# Designing a minibinder for a C-type lectin domain

The target is a C-type lectin domain from a protein of the Onchocercidae, a family of parasitic roundworms.

Target sequence: MRFLESENISAVKYERMCVEEDAHLVSIHSETENAFVYGLAGCERVFIGLRGQTSDRFGWLDGSRVDFKNFFPGFPLGTQYCAYMSGESMFWYTDSCFTKGCAVCKKVN

The site spans a helix running from Glu31 to Ala41, a strand from Val104 to Val108, and neighboring loops. The binder has 90 residues, and at the outset its position on the target is uncertain.

Starting binder: QLLSAEARRRRRLRALRDALELAREEGETATPEYVEKDDKPYLRFNFPAPPRKSDGGDGDDPPTTTVTLIAPQPFTREEAEAIAALVRER

Predicted starting complex, target first:
Amino acid sequence: MRFLESENISAVKYERMCVEEDAHLVSIHSETENAFVYGLAGCERVFIGLRGQTSDRFGWLDGSRVDFKNFFPGFPLGTQYCAYMSGESMFWYTDSCFTKGCAVCKKVN
Amino acid sequence: QLLSAEARRRRRLRALRDALELAREEGETATPEYVEKDDKPYLRFNFPAPPRKSDGGDGDDPPTTTVTLIAPQPFTREEAEAIAALVRER
Repeated sequence: MRFLESENISAVKYERMCVEEDAHLVSIHSETENAFVYGLAGCERVFIGLRGQTSDRFGWLDGSRVDFKNFFPGFPLGTQYCAYMSGESMFWYTDSCFTKGCAVCKKVN
Repeated sequence: QLLSAEARRRRRLRALRDALELAREEGETATPEYVEKDDKPYLRFNFPAPPRKSDGGDGDDPPTTTVTLIAPQPFTREEAEAIAALVRER
């Protein structure tokens, strides 16, 4: 999957683009993987494959277990949100799925 | 805060180097590969799949599954080779 710099593309559309490449928006399971995603993206908001209904109900789009989290303290916030990684700090935040960003796809072979 | 294209590239390369160093400290290995698909370059990092969080601990398959992070387009062949050289520098 290509790094996508298009503005005005939602996290939902990015996931569709990843799926076209037999991938999903990235799931992150370690600090090391988090750092790789950060280095690969190079934009200020990197959509990741975490979706949530509430602060206590969230999961990865690729169905993998949530066994690592890097939310900035106080997050996740909101309902029916998308998650992104900050290009400044590697921490995860939540926001509307209609904000601008870029994406990284992950394919498990 | 808007960075120049070169500053963003340097920040990315430094972050990848730091991530590779962290992987070595954890006993993991990550090998960068430059890949072209449909005449478009991207960089692939392959590393062992994370251990599965199964209470059964039963693996029908060996834990040799490779995870590929796909980041299309931000790196040229020269940049990918520079990153690979940094990995080998240690």

The structures and effects described here are a model's predictions, plausible but not experimentally verified. Each round mutates the best design so far and is compared with it.

## Round 1: Val67 and Leu69

The binder's third strand gets alanine in place of Val67 and lysine in place of Leu69, neither of which has a reliable target contact yet. The variant ranks lower and is dropped. Its placement remains uncertain, so contacts cannot explain why.

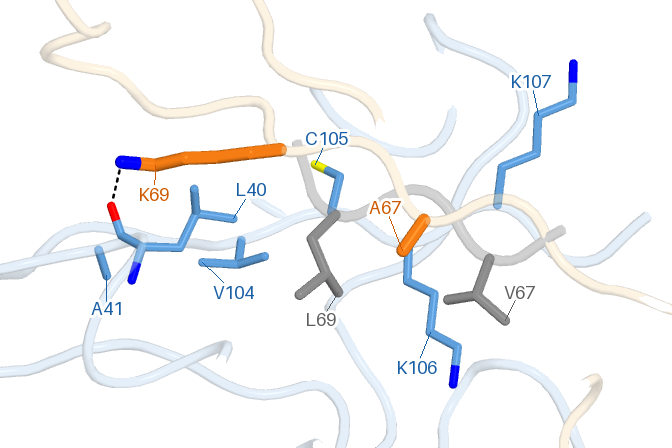
Ala67 and Lys69 near target Leu40 and Val104 to Lys107, with old side chains gray, new ones orange and target residues blue. Here and below, any dashes link polar atoms that lie close in one sampled model; a bond that most other predictions lack is treated as absent in the text.

## Round 2: Phe45 and Thr68

Next come leucine in place of Phe45 and aspartate in place of Thr68, both strand positions without defined partners. Predicted affinity is higher, and both are kept.

The binder now settles into position. Leu45 rests against target Phe36, while Asp68 pairs its backbone with target Lys107 and hydrogen-bonds to Asn109. Hydrophobic contact and strand pairing may both help, though their shares cannot be separated.

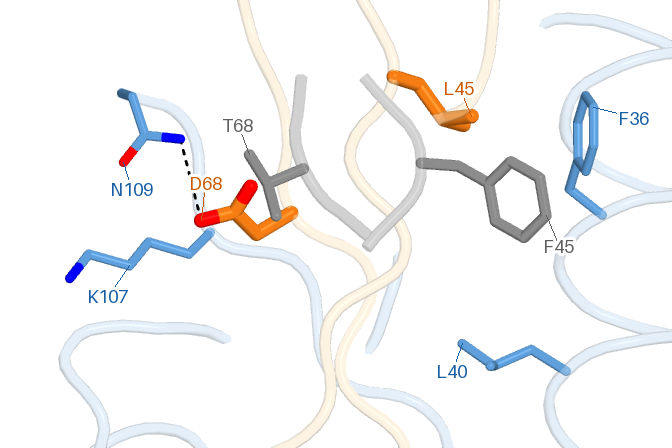
Leu45 and Asp68 with target Phe36, Leu40, Lys107 and Asn109.

## Round 3: Pro72

This round puts leucine in place of Pro72, a loop residue lying against target Ala103 and Cys105. The mutation is predicted to stabilize the complex and is carried forward.

Leu72 keeps those neighbors, reaches target Tyr14 and forms a backbone hydrogen bond with Ala103, although binder Asp68 loses its bond to target Asn109. Proline has no backbone NH to donate, so replacing it probably extends the strand pairing.

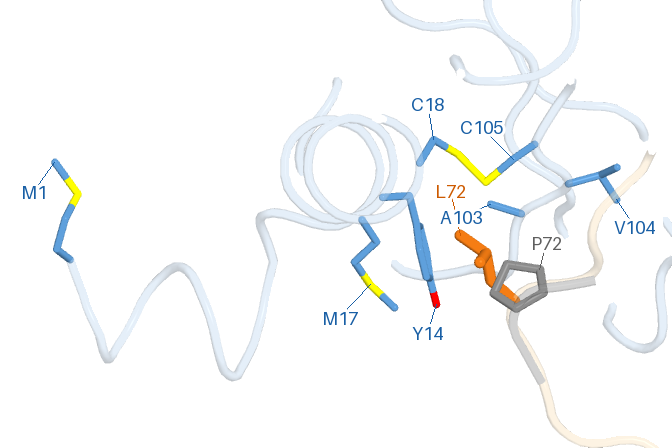
Leucine at position 72 among target Tyr14, Ala103 and Cys105.

## Round 4: Arg44

The second strand receives lysine in place of Arg44, which has no lasting target contact. The variant is a poorer predicted binder and is discarded.

Lys44 finds no partner either. Elsewhere, binder Lys37 takes over Lys40's salt bridge to target Glu21, and binder Arg12 loses a hydrogen bond to target Ala41. The effect seems indirect, and positive charge alone does not substitute for arginine.

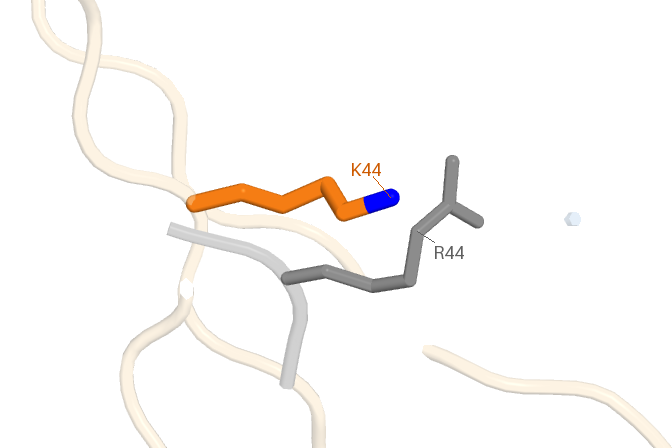
Lysine in place of Arg44, with no target residue close enough to draw.

## Round 5: Pro50 and Leu69

Here the mutations are histidine in place of Pro50, which grazes target His29, and asparagine in place of Leu69, which leans on target Lys106. Predicted affinity falls sharply, and neither is kept.

The binder no longer has a dependable placement. Asparagine is polar and forms strands less readily than leucine, while losing proline may loosen the loop. Either could be responsible.

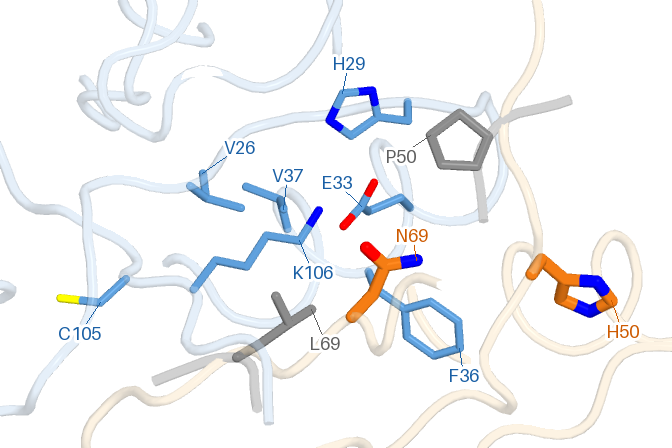
His50 and Asn69 laid onto the earlier pose, near target His29, Phe36 and Lys106.

## Round 6: Arg44

Now asparagine goes in place of Arg44, still without a steady partner. This design is predicted to bind worse and is set aside.

Asn44 makes no lasting contact. Despite new hydrogen bonds elsewhere, binder Lys40 again loses target Glu21, and binder Thr66 and Ile70 lose contacts with the target's terminal segment. Arginine may help position the binder's sheet.

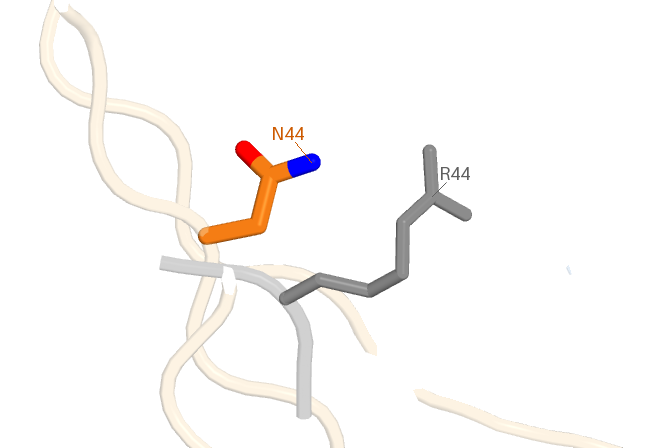
Asparagine in place of Arg44, with no target residue within drawing range.

## Round 7: Leu16 and Arg44

Serine in place of Leu16, a helix residue resting on target Gly39, accompanies glutamate in place of the partnerless Arg44. The pair is predicted to destabilize the complex severely and is dropped.

The model cannot place this binder reliably. Glycine leaves room that leucine can fill and serine probably cannot, but the charge reversal at 44 may also contribute.

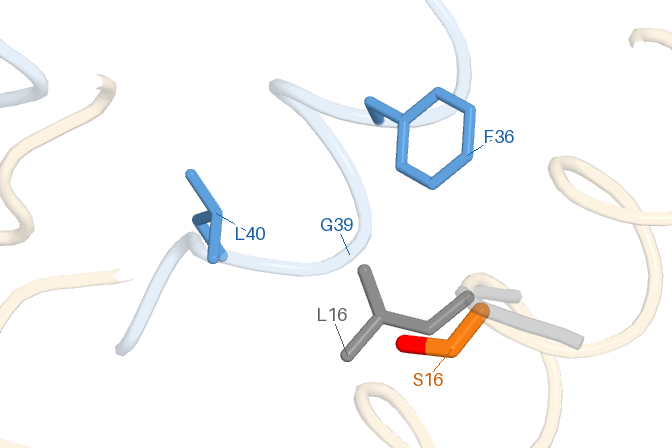
Serine in place of Leu16, beside target Phe36, Gly39 and Leu40.

## Round 8: Gln1

The chain now begins with histidine in place of Gln1, which only brushes target Glu88. The ranking is essentially unchanged, so glutamine stays. His1 has no persistent contact, suggesting that this tip contributes little.

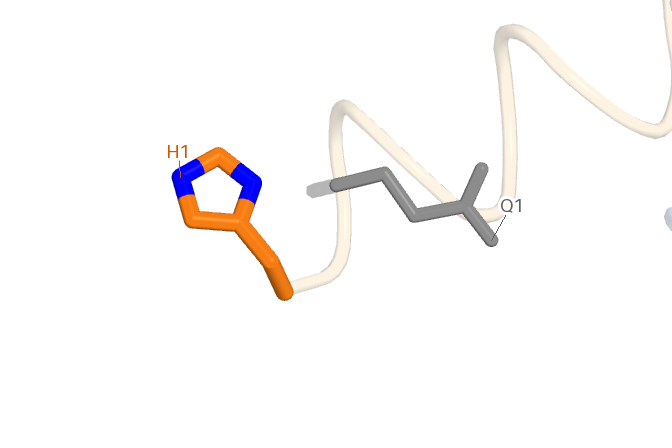
Histidine in place of Gln1, with no target residue near enough to show.

## Round 9: Tyr42

The second strand takes phenylalanine in place of Tyr42, which skims target Glu21. Predicted affinity stays about level, and tyrosine is retained. Phe42 loses that faint contact, so the hydroxyl appears dispensable.

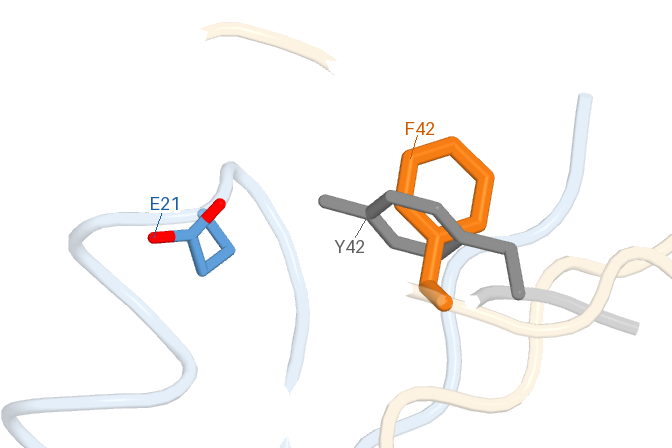
Phenylalanine in place of Tyr42, near target Glu21.

## Round 10: Leu22

The first helix gets phenylalanine in place of Leu22, which sits against target Glu31 and Thr32. It ranks lower and is not adopted. Phe22 retains only Thr32, perhaps because a rigid ring fits this polar end of the target helix less well than leucine.

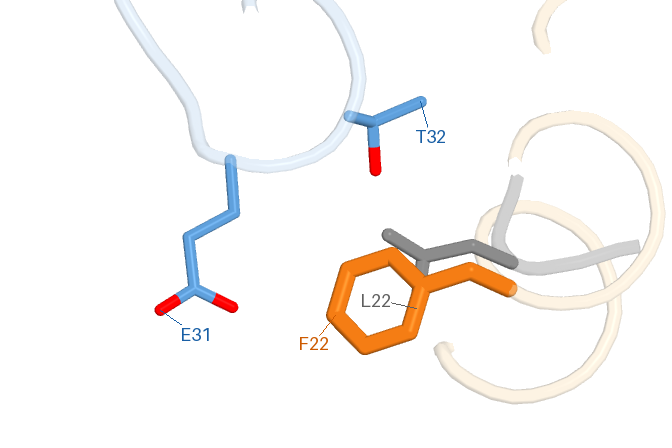
Phenylalanine in place of Leu22, with target Glu31 and Thr32.

## Round 11: Arg44

This variant has tyrosine in place of Arg44, which holds no target residue steadily. It is a much poorer predicted binder and is rejected.

Tyr44 grazes target Glu21, while binder Lys40 loses its salt bridge there and binder Thr66 loses its bond to target Asn109. These losses recur from round 6, but do not explain the larger drop.

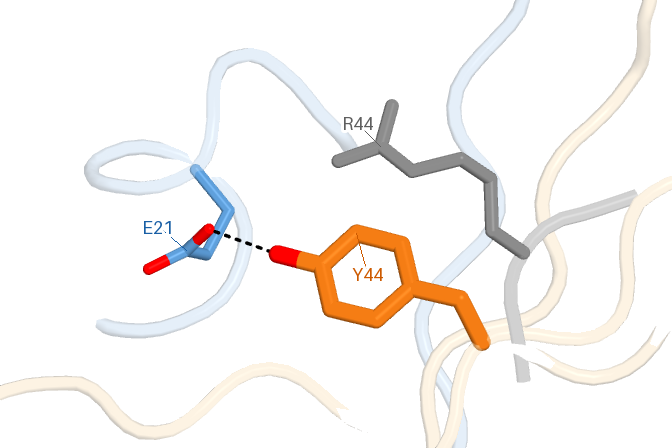
Tyrosine in place of Arg44, near target Glu21.

## Round 12: Arg44 and Ala71

Methionine in place of the partnerless Arg44 comes with serine in place of Ala71, which lightly touches target Leu40 and Ala103. Predicted affinity is lower, and both are dropped.

Ser71 sits closer against target Leu40, and Met44 has no stable contact. Binder Lys40, Thr66 and Ile70 lose the same contacts as in round 6, which hints at position 44 without clearing serine.

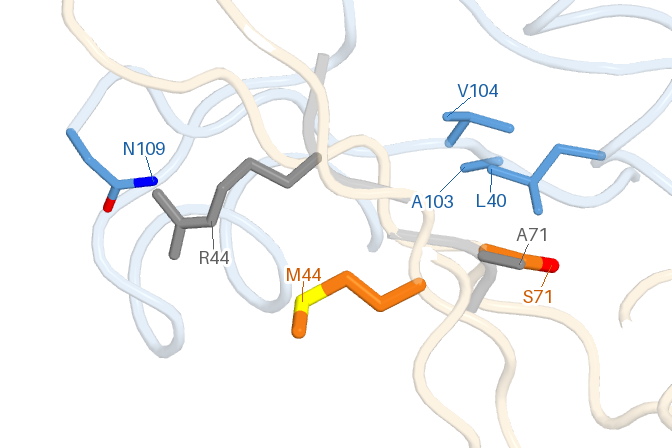
Met44 and Ser71, with target Leu40, Ala103, Val104 and Asn109.

## Round 13: Ala15 and Leu72

The mutations are tyrosine in place of Ala15, which touches target Tyr38, and alanine in place of Leu72, which contacts target Tyr14, Ala103 and Cys105. The design is predicted to bind better and becomes the best so far.

Tyr15 lies against target Tyr38 and hydrogen-bonds to Glu88, a plausible use of both ring and hydroxyl. Ala72 gives up Cys105 but keeps Tyr14 and the backbone bond to Ala103. Neither mutation is isolated, but position 72 apparently need not be bulky.

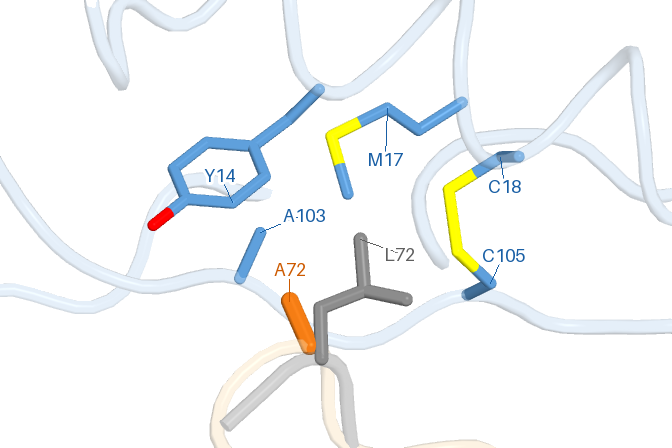
Alanine in place of Leu72, with target Tyr14, Ala103 and Cys105.

## Round 14: Asp18

One helical turn along, lysine goes in place of Asp18, which has no regular partner. The variant ranks higher, and lysine stays.

Lys18 forms a salt bridge with target Glu88, and binder Arg11 gains contact with target Gly42. Swapping a negative charge for a positive one near a glutamate is the likely benefit.

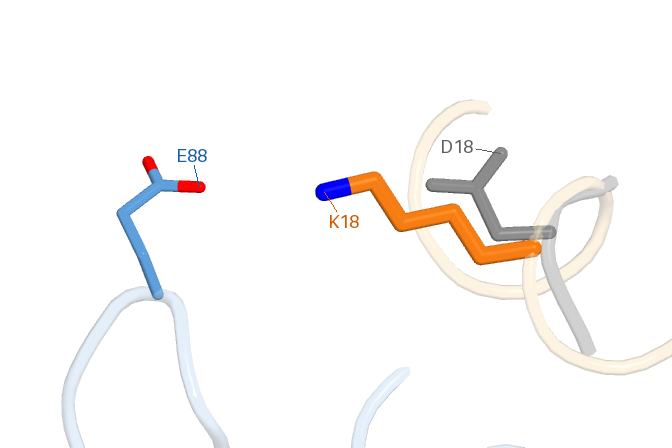
Lysine in place of Asp18, with target Glu88.

## Round 15: Tyr42 and Ala72

Phenylalanine in place of Tyr42, at the fringe of target Glu21, joins proline in place of Ala72, which touches target Phe3 and Tyr14 and pairs with Ala103. The design is predicted to bind far worse and is discarded.

Phe42 has no steady contact. Pro72 loses the Ala103 bond and shifts toward target Ala41, Cys102 and Val104, bonding instead to Phe3's backbone. Binder Arg8 and Arg11 also lose contacts. Since Phe42 alone was neutral earlier, proline is the likelier cause.

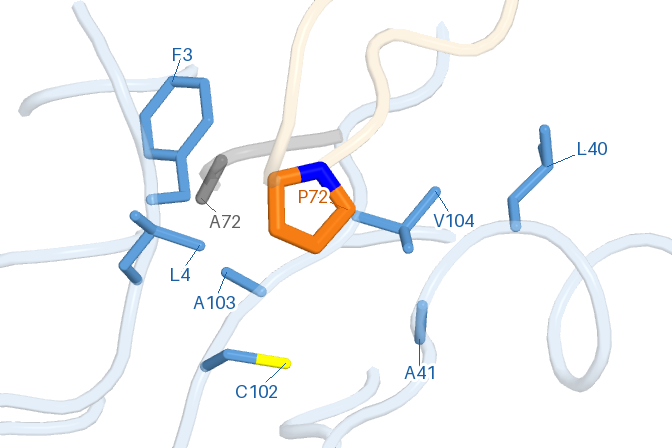
Proline in place of Ala72, with target Phe3, Ala41 and Cys102 to Val104.

## Round 16: Leu3 and Arg12

Alanine goes in place of Leu3, which skims target Gly42 to Glu44, and aspartate in place of Arg12, which touches target Gly42 and hydrogen-bonds to the backbone of Leu40 and Ala41. The pair ranks much lower and is not kept.

Neither new residue holds the target, the binder shifts, and its Arg8 and Arg11 lose contacts. Exposed carbonyls at a helix's end suit arginine and repel aspartate, so position 12 is the main suspect, though untested alone.

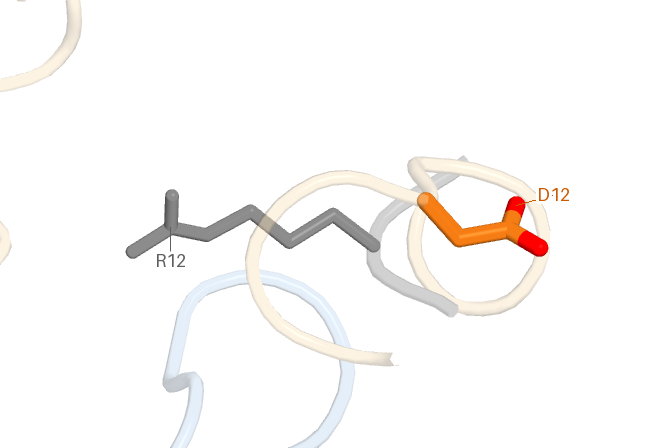
Aspartate in place of Arg12, with no target residue close enough to appear.

## Round 17: Thr66 and Ala85

Serine in place of Thr66, whose backbone pairs with target Asn109, comes with arginine in place of Ala85, a second-helix residue without steady target contact. Together they are predicted to stabilize the complex, and both are kept.

Ser66 preserves the pairing and adds a hydrogen bond to Asn109. That may explain the gain, although Arg85, still without a partner, could act indirectly.

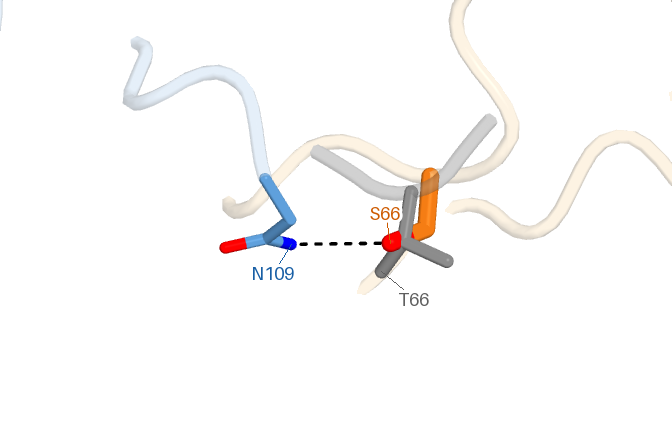
Serine in place of Thr66, beside target Asn109.

## Round 18: Val67 and Ala71

The third strand gets methionine in place of Val67, which rests on target Lys106 and Val108, and proline in place of Ala71, which meets target Leu40. The result is a poorer predicted binder and is dropped.

Met67 keeps the same neighbors, while Pro71 only brushes target Leu40, Ala103 and Val104. Proline may distort the strand, and methionine favors strands less than valine does.

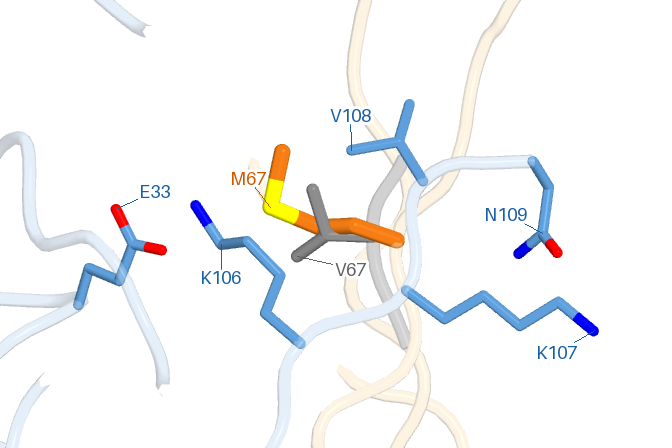
Methionine in place of Val67, near target Lys106, Lys107 and Val108.

## Round 19: Gln73

This round puts asparagine in place of Gln73, which touches target Cys102 and hydrogen-bonds to Tyr14 and the Ala103 backbone. Predicted affinity is far lower, so glutamine stays.

Asn73 keeps only Cys102, and binder Tyr15 loses its bond to target Glu88. The same amide on a shorter side chain probably cannot reach its partners.

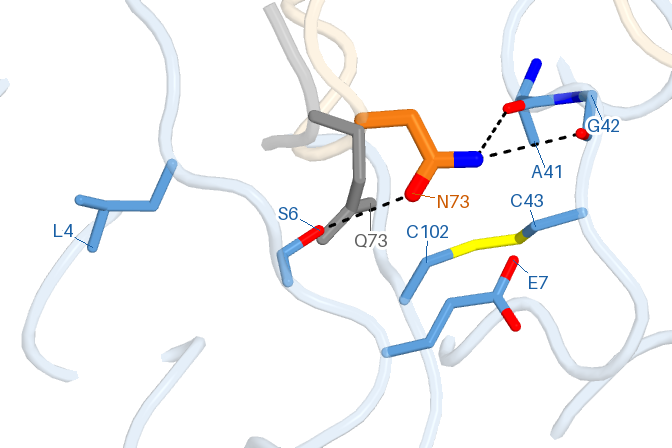
Asparagine in place of Gln73, with target Ala41 to Cys43 and Cys102.

## The overall best design

The best design comes from round 17, carrying Tyr15, Lys18, Leu45, Ser66, Asp68, Ala72 and Arg85. It ranks far above the start and has a confidently predicted interface.

Final binder: QLLSAEARRRRRLRYLRKALELAREEGETATPEYVEKDDKPYLRLNFPAPPRKSDGGDGDDPPTTSVDLIAAQPFTREEAEAIARLVRER

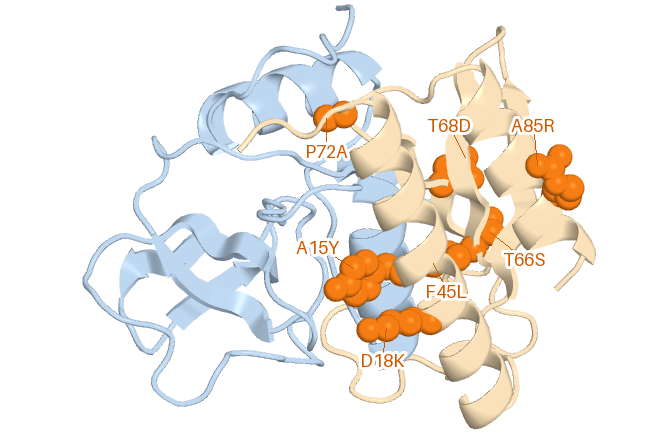
The whole final complex, with the target pale blue, the binder pale orange and side chains that differ from the start as orange spheres.

## What this target wants

The predictions favor a binder strand, positions 66 to 72, paired with the target's backbone from Ala103 to Asn109. They prefer small polar residues at 66 and 68, hydrophobic ones at 67 and 69, a free backbone NH at 72, and glutamine's reach at 73.

Against the target's helix, the favored design sets leucines 16, 20, 43 and 45 over Phe36, Gly39 and Leu40, with Leu22 beside Thr32. Binder arginines 11 and 12 bond to backbone around the helix's end, while Tyr15 and the positive Arg14 and Lys18 engage target Glu88.

The predictions argue against proline at 71 or 72, acidic residues at 12 or 18, a phenylalanine ring at 22 and a shortened Gln73, though some of these were tried only in pairs. They also favor keeping Arg44: it makes no steady target contact, yet every variant replacing it ranks lower.